Antibody side chains at a helical surface of an ANR family transcriptional regulator

The surface that the antibody Fv covered on its target, an ANR family transcriptional regulator, was helical and chemically mixed, with basic, acidic, polar and aliphatic side chains.

Target sequence: MSFKYRDSPLYFRAAREAAHIEREGDYLRASKIWNKAARHSRNTQNIEWAENRSDFCLKQLERDKNNENTRRRDRKASRQ

Starting Fv: VH: QITLKESGPTLVKPTQTLTLTCTVSGFSLTDYSVHWIRQPPGKALEWLGVIMIFGITSYNAAFMSRLTITKDNSKNQVVLTMNNMDPVDTATYYCARTQAGKLYFDYWGQGTLVTVSS VL: DIQMTQSPSSLSASVGDRVTITCKASQDIDDALAWYQQKPGKAPKLLIYYASNRATGVPDRFSGSGYGTDFTFTISSLQPEDIATYFCQQKEQKPYTFGQGTKLEIK

Predicted structure:
């Protein structure tokens, strides 16, 4: 498995950046950086991993928008 | 020679399930992702979804509640299933391939027109 | 979603003319843009990938340029066999999206 994860230095740099931005909750930027990581990769497993992380980030972005809308509705309802 | 060919019914009634098969030749489904893309008459192409080399799927959120993509690598077949068809789903349906990590569709099928009407 | 706005929606030109078609992305897509040609009743054919690279076997009268949000596709000297619809496509971010197409006719 270890030789299976060999890849370009550009892939690992982009993937580390994407993971960092994802942990900060900036899912739109993280999604874009994960896609750029996939473009640098020469390893098919890393490519599909990065593309799947990008999808995960977009799903988390959508969940965050829904949660924020619910909190705004709850705050509106409680002001009265 | 690299080819993709869509096959399946050309007429579907509203509420029915559409099943289309993309049969590929000249390449392996273990080396390329396959996407489904449609074009309603007179409108822009719409990306529906992908099945990736290792079987992970991703769907356009607008369709994902009714859409399933599966494949059989040994049969060189990718199957689109779309539930609860509506007249607005009338379109030409294409399959197209992408090499992992590439940002373009290098080969497309000829497309198949699916009409949804009573 | 990233919207791709293509212009013009149709155009008519003479053999030998220089033809220019543009695509604008609603968000930065770097160079993740491709151009396709589709003749009536035929499969789409890849012409340009990564904004500016010609696909194998594509004549050098076809070219592309751009980065970020603004992209240009050019036919340097229009030929009779170039009658087709041309469209751009981004694959920077899912869902992948397409320009509405430009129908090219020869007058």
């Amino acid at each position: 498995m270890s030789f299976k994860y060999r890849d370009s230095p550009l892939y690992f740099r982009a993937a580390r950046e994407a993971a960092h931005i994802e942990r900060e909750g900036d899912y739109l930027r993280a999604s874009k950086i994960w896609n750029k990581a996939a473009r640098h990769s020469r390893n098919t497993q890393n490519i599909e991993w990065a593309e799947n992380r990008s999808d995960f980030c977009l799903k988390q972005l959508e969940r965050d928008k829904n949660n924020e809308n619910t909190r705004r509705r709850d705050r509106k309802a409680s002001r009265q | 020679q690299i080819t993709l060919k869509e096959s399946g019914p050309t007429l579907v009634k509203p509420t029915q399930t559409l099943t289309l098969t993309c049969t590929v030749s000249g390449f392996s489904l273990t080396d390329y992702s396959v996407h489904w893309i449609r074009q309603p008459p007179g409108k822009a192409l719409e990306w529906l979804g992908v099945i990736m080399i290792f079987g992970i799927t991703s769907y356009n959120a607008a369709f994902m509640s009714r859409l399933t993509i599966t494949k059989d690598n040994s049969k060189n077949q990718v199957v689109l299933t779309m539930n609860n068809m509506d007249p607005v789903d009338t379109a030409t349906y294409y399959c197209a391939r992408t090499q992992a990590g590439k940002l373009y569709f290098d080969y497309w099928g000829q497309g198949t027109l699916v009409t949804v009407s009573s | 979603d990233i919207q791709m706005t293509q212009s013009p929606s149709s155009l008519s030109a003479s053999v030998g003319d220089r033809v220019t078609i543009t695509c604008k992305a609603s968000q930065d897509i770097d160079d993740a843009l491709a151009w396709y040609q589709q003749k009536p009743g035929k499969a789409p054919k890849l012409l340009i990938y990564y904004a500016s690279n010609r696909a194998t076997g594509v004549p050098d009268r076809f070219s592309g340029s751009g980065y970020g949000t603004d992209f240009t596709f050019t036919i340097s000297s229009l030929q009779p066999e170039d009658i087709a619809t041309y469209f751009c496509q981004q694959k920077e971010q899912k869902p992948y999206t397409f320009g509405q197409g430009t129908k090219l006719e020869i007058k």

All structures and binding changes described here were predicted by a computational model, not observed in experiments. Binder residues carry the prefix HC (heavy chain) or LC (light chain), and unprefixed residues belong to the target. Numbering is sequential along each chain and follows no antibody scheme.

In the starting design, which served as the first baseline, CDR-H2 lay against T44, Q45, E48 and D55, and CDR-H3 against I47 and R39. The light chain reached N35 and L58 and formed salt bridges from LC D31 to R39 and from LC K94 to D55.

The first mutation, LC Q93I, replaced a CDR-L3 glutamine that rested on L58. The predicted affinity of the mutant exceeded that of the baseline, and the mutation was kept. The isoleucine touched K32 as well as L58, and its hydrocarbon probably suited the leucine and the aliphatic stem of the lysine. Elsewhere, backbone hydrogen bonds appeared between HC G101 and E51 and between LC D28 and K32, while LC Y50 replaced HC L103 against R39.

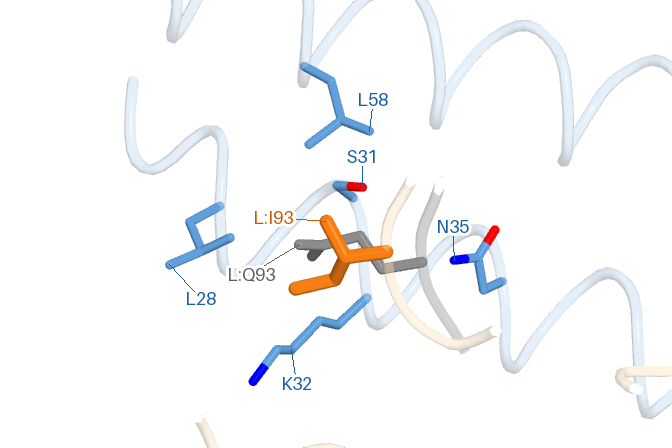
LC Q93I beside K32 and L58, with the old side chain in gray, the new one in orange and target residues in blue. In every panel, a dashed line is a polar contact in that particular model; the text follows the consensus of the predictions, so the two can differ.

LC Y50R changed the CDR-L2 tyrosine that now lay against R39. By the model's reckoning, this mutant was a stronger binder than the baseline, and it took the baseline's place. The arginine found no lasting partner on the target, so its own contacts did not explain the gain. Around it, R39 regained HC L103 and exchanged its salt bridge with LC D31 for one with LC E92, while K32 lost contacts with LC D28 and LC E92.

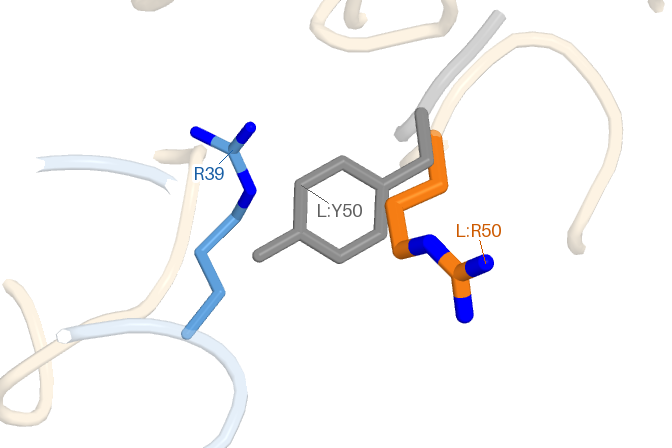
LC Y50R shown with R39.

HC M52R altered a CDR-H2 methionine that leaned on E48. In simulations of the complex, the mutant was predicted to bind more favorably than the baseline, and the mutation was carried forward. The arginine formed salt bridges with E48, E51 and D55 and a hydrogen bond with N52. Its length and positive charge appeared well matched to acids on successive helical turns, outweighing the loss of backbone hydrogen bonds from HC I53 and HC F54 to E48. LC D28 and LC E92 also returned to K32.

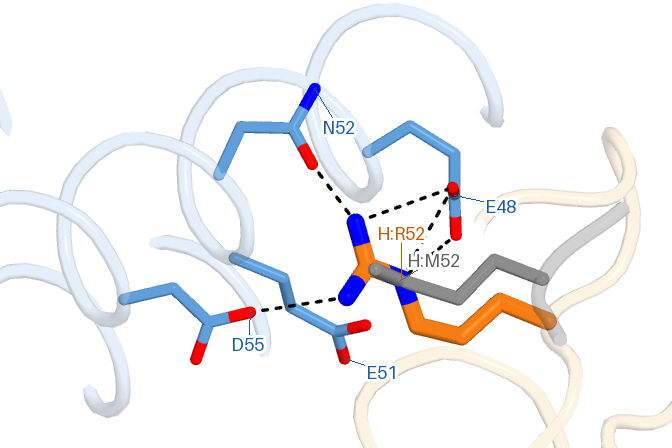
HC M52R shown with E48, E51, N52 and D55.

Next came LC I93L, at an isoleucine then nestled against L28, K32 and L58. Relative to the baseline, computed affinity was neither appreciably raised nor lowered, and isoleucine stayed. Leucine reached the same residues, suggesting that this patch accepted either branching pattern.

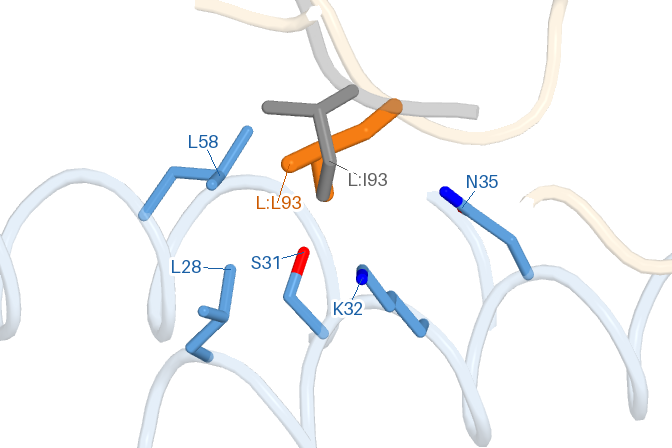
LC I93L shown with L28, K32 and L58.

HC R52Y and HC L103Y together replaced the arginine bridging the acidic cluster and a CDR-H3 leucine touching R39. Introduced into this binder, the pair was a large predicted setback and was not retained. The model could not place the mutant reliably on the target. Loss of the salt bridges was a plausible cause, but this mutant alone could not apportion the damage.

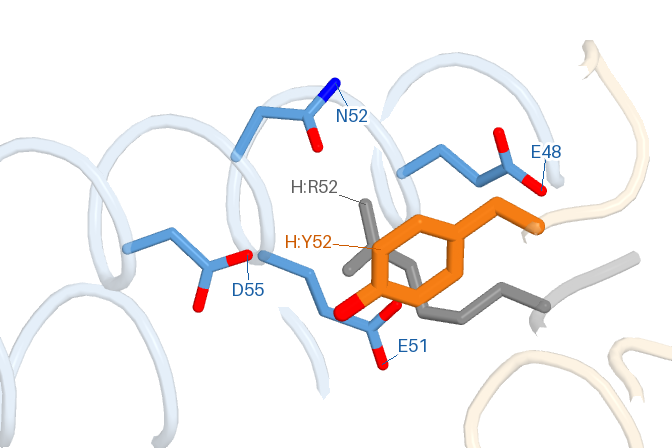
HC R52Y shown with E48, E51, N52 and D55.

HC R52N put a short, neutral amide in place of the arginine that engaged E48, E51, N52 and D55. Relative to the baseline, it made the Fv a far poorer binder in the model. No dependable arrangement of the complex emerged, although asparagine presumably lacked both the reach and the charge to span the acids.

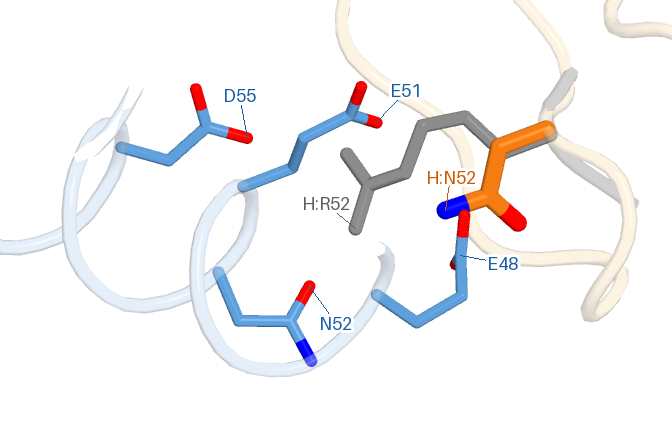
HC R52N, laid onto the earlier design's pose, with E48, E51, N52 and D55.

Another mutant combined HC R52Y, at the acidic cluster, with HC F54G, which removed a CDR-H2 ring lying across T44, Q45 and E48. The predicted affinity conferred by the pair trailed that of the baseline by a wide margin. The binding geometry was uncertain, and lost charge pairing, lost aromatic packing and a more flexible loop could each have contributed.

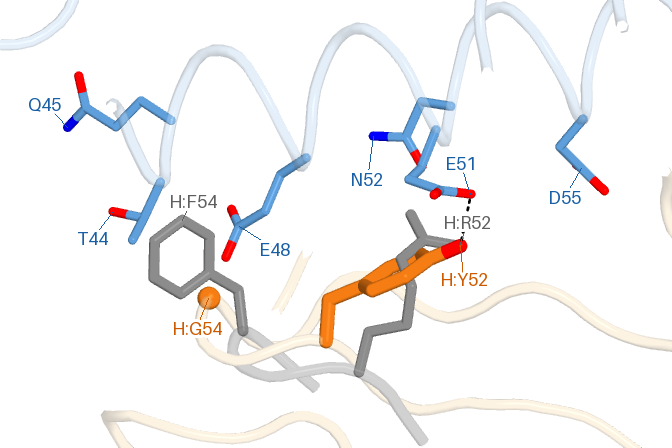
HC R52Y and HC F54G shown with T44, Q45, E48, E51 and D55.

LC E92W replaced a CDR-L3 glutamate that touched K32 and made a backbone hydrogen bond to N35. The model judged this mutant a weaker binder than the baseline, and glutamate remained. Tryptophan preserved both contacts, but the backbone hydrogen bond between LC D28 and K32 disappeared. An acid may have suited the basic neighborhood of K32 and R39 better than a bulky neutral ring.

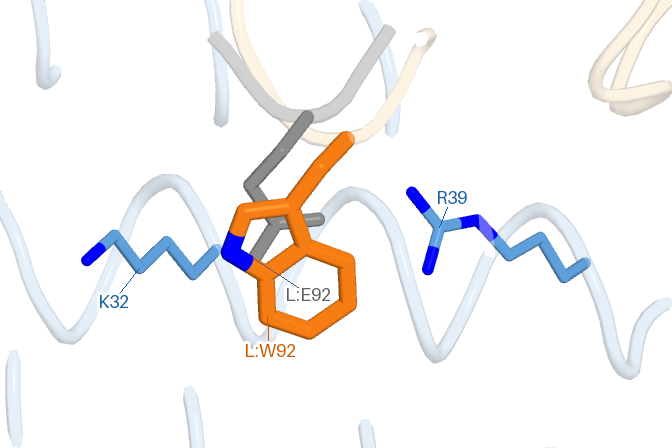
LC E92W shown with K32 and R39.

HC R52S exchanged the arginine spanning E48, E51 and D55 for a small hydroxyl side chain. In simulations, the mutant was predicted to bind far less favorably than the baseline. Serine made only a hydrogen bond to E48, against which HC I56 now lay instead of HC I53. That neutral bond was apparently a poor substitute for the charged network.

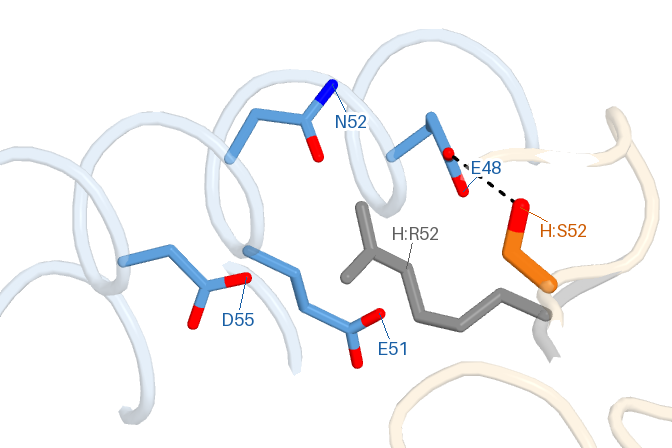
HC R52S shown with E48, E51, N52 and D55.

The neighboring mutation HC I53Y concerned a CDR-H2 isoleucine in contact with T44 and E48. Relative to the baseline, predicted affinity was sharply lowered, and isoleucine was kept. The larger ring may have fitted badly so close to the helix, but there was no trustworthy structure against which to check this.

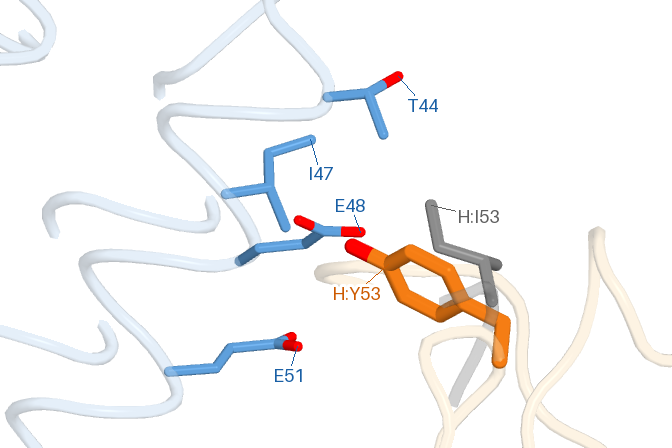
HC I53Y shown with T44, I47, E48 and E51.

HC R52H placed an imidazole where arginine had paired with the acids. In this binder, it was a severe setback for modelled binding. Histidine touched only E48. The backbone hydrogen bonds from HC I53 and HC F54 to E48 returned, while LC D28 and LC E92 lost contacts with K32. Being shorter and mostly uncharged at neutral pH, histidine probably could not act as arginine had.

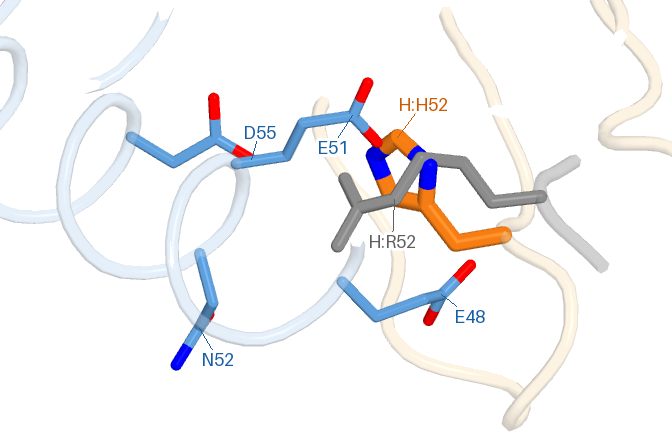
HC R52H shown with E48, E51, N52 and D55.

HC G101Y added a ring to the CDR-H3 glycine whose backbone hydrogen-bonded to E51. The mutation was predicted to make the Fv a much poorer binder than the baseline, and it was dropped. Tyrosine lay against I47, but the bond to E51 was gone. Glycine's small size or conformational freedom may have been what let the loop approach the helix.

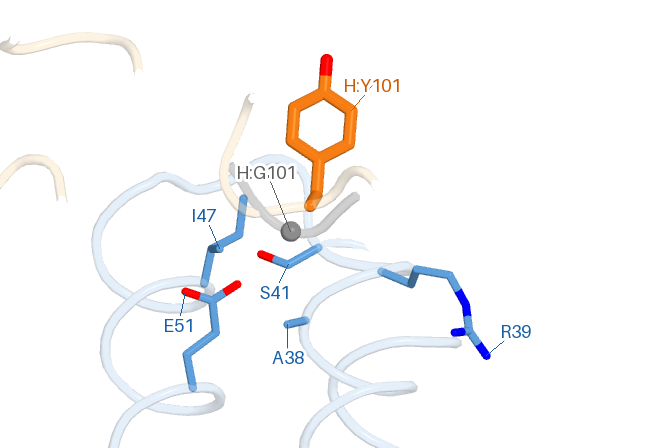
HC G101Y shown with R39, I47 and E51.

HC R52Y was then made alone, again replacing the arginine at the acidic cluster. Its computed affinity trailed that of the baseline. Tyrosine rested on E48 and E51 without salt bridges, and HC G101 lost its bond to E51, although the CDR-H2 backbone bonds to E48 returned. Packing seemed to compensate only partly for charge. The loss was milder than in the double mutants containing this mutation, suggesting that HC L103Y and HC F54G had each added harm in that setting.

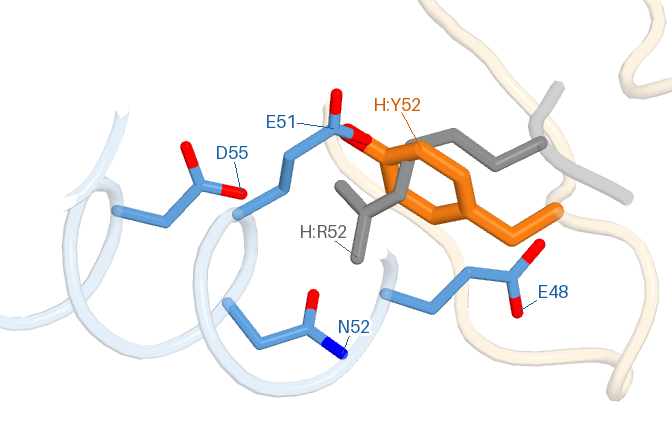
HC R52Y shown with E48, E51, N52 and D55.

HC R52M restored the starting methionine at the acidic cluster, while HC A100D changed a CDR-H3 alanine that only grazed I47 and E51. By the model's reckoning, the double mutant was a weaker binder than the baseline, which stood. Methionine touched E48 and E51 without pairing charges, and the aspartate pressed against I47 and E48, bringing like charges together. Repulsion from E48 may have contributed, but losing the arginine could have sufficed.

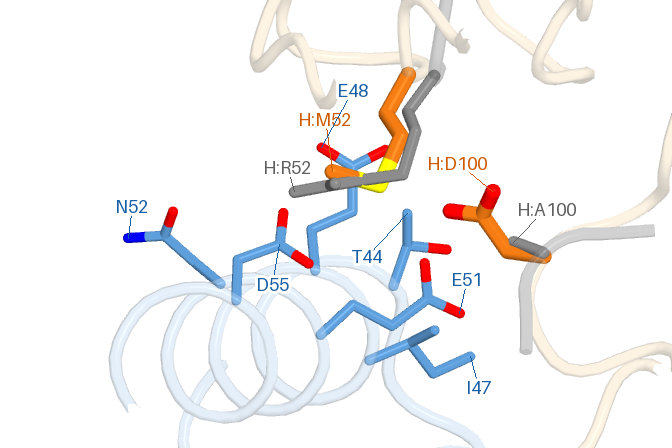
HC R52M and HC A100D shown with I47, E48, E51 and D55.

HC S58R lengthened a CDR-H2 serine that was in marginal contact with D55. In the simulated complex, the mutant was predicted to bind more favorably than the baseline, which it then replaced. The arginine lay along D55 and formed a salt bridge with it, and HC K102 gained a hydrogen bond to the backbone of R39. The acidic cluster apparently had room for further positive charge.

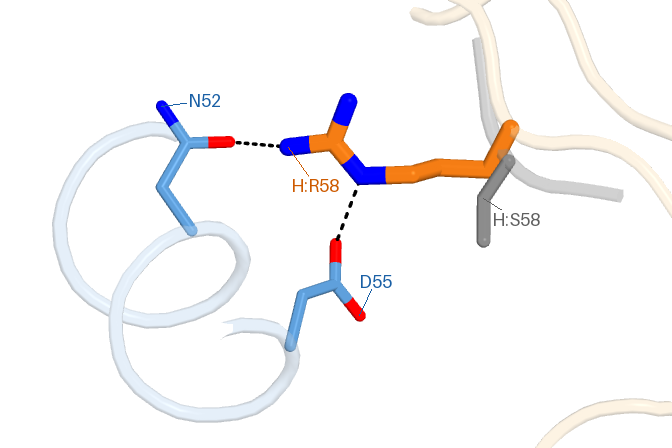
HC S58R shown with N52 and D55.

HC R52G removed the side chain bridging E48, E51 and D55, and the accompanying LC I93V shortened the isoleucine resting on L58. Relative to the new baseline, expected affinity was greatly lowered, and neither mutation was kept. The model settled on no reliable complex. Earlier mutants pointed to the missing arginine as the likelier cause, but the valine was never tested alone.

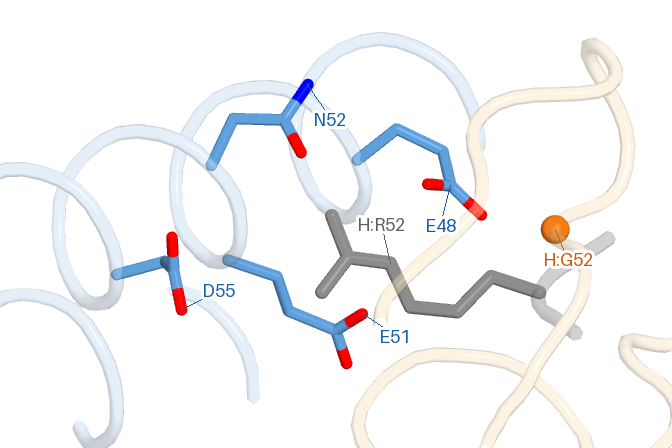
HC R52G shown with E48, E51, N52 and D55.

LC D30T replaced a CDR-L1 aspartate salt-bridged to K32, and LC R50Y restored tyrosine where the arginine now sat near the like-charged R39. Introduced together, they were a predicted improvement on the baseline, and both were kept. Threonine only brushed K32, whereas tyrosine took over from HC L103 against R39, and LC D31 recovered its salt bridge to R39. Relief of repulsion was a possible reason, but arginine had earlier outperformed tyrosine at this position, and neither mutation could be credited separately.

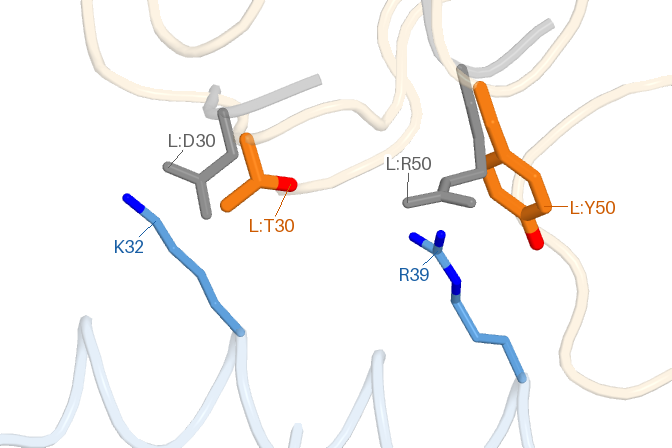
LC D30T and LC R50Y shown with K32 and R39.

This mutant was the best design overall, with a confidently modelled interface and far better predicted binding than the start. It differed from the start by HC M52R, HC S58R, LC D30T and LC Q93I.

Final Fv: VH: QITLKESGPTLVKPTQTLTLTCTVSGFSLTDYSVHWIRQPPGKALEWLGVIRIFGITRYNAAFMSRLTITKDNSKNQVVLTMNNMDPVDTATYYCARTQAGKLYFDYWGQGTLVTVSS VL: DIQMTQSPSSLSASVGDRVTITCKASQDITDALAWYQQKPGKAPKLLIYYASNRATGVPDRFSGSGYGTDFTFTISSLQPEDIATYFCQQKEIKPYTFGQGTKLEIK

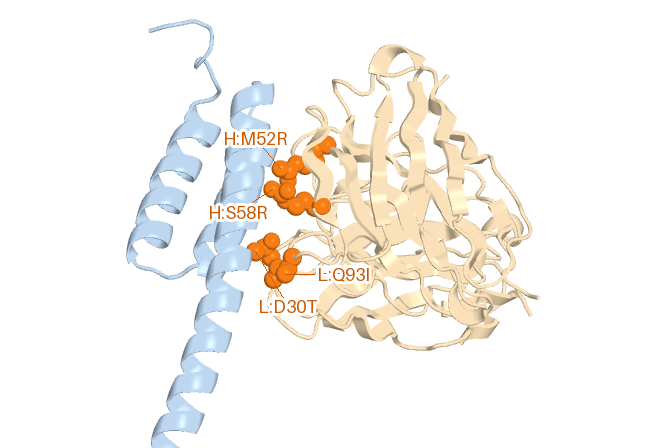
The whole final complex, with the target in pale blue, the binder in pale orange and side chains that differ from the start as orange spheres.

The predictions favored, above all, long cationic side chains facing the target's acids: HC R52 across E48, E51 and D55, and HC R58 at D55. They also favored isoleucine or leucine at LC position 93 against L58, glycine at HC position 101 for its backbone bond to E51, and glutamate over tryptophan at LC position 92 near K32. HC I53 and HC F54 supplied nonpolar packing around T44, and LC D28, LC D31 and LC K94 paired with K32, R39 and D55, respectively. The preference at LC position 50 remained unsettled. The predictions argued against every tested replacement of HC R52, against tyrosine at HC positions 53 and 101 and, less certainly, against removing the HC F54 ring, placing tyrosine at HC position 103 or setting an acid beside E48.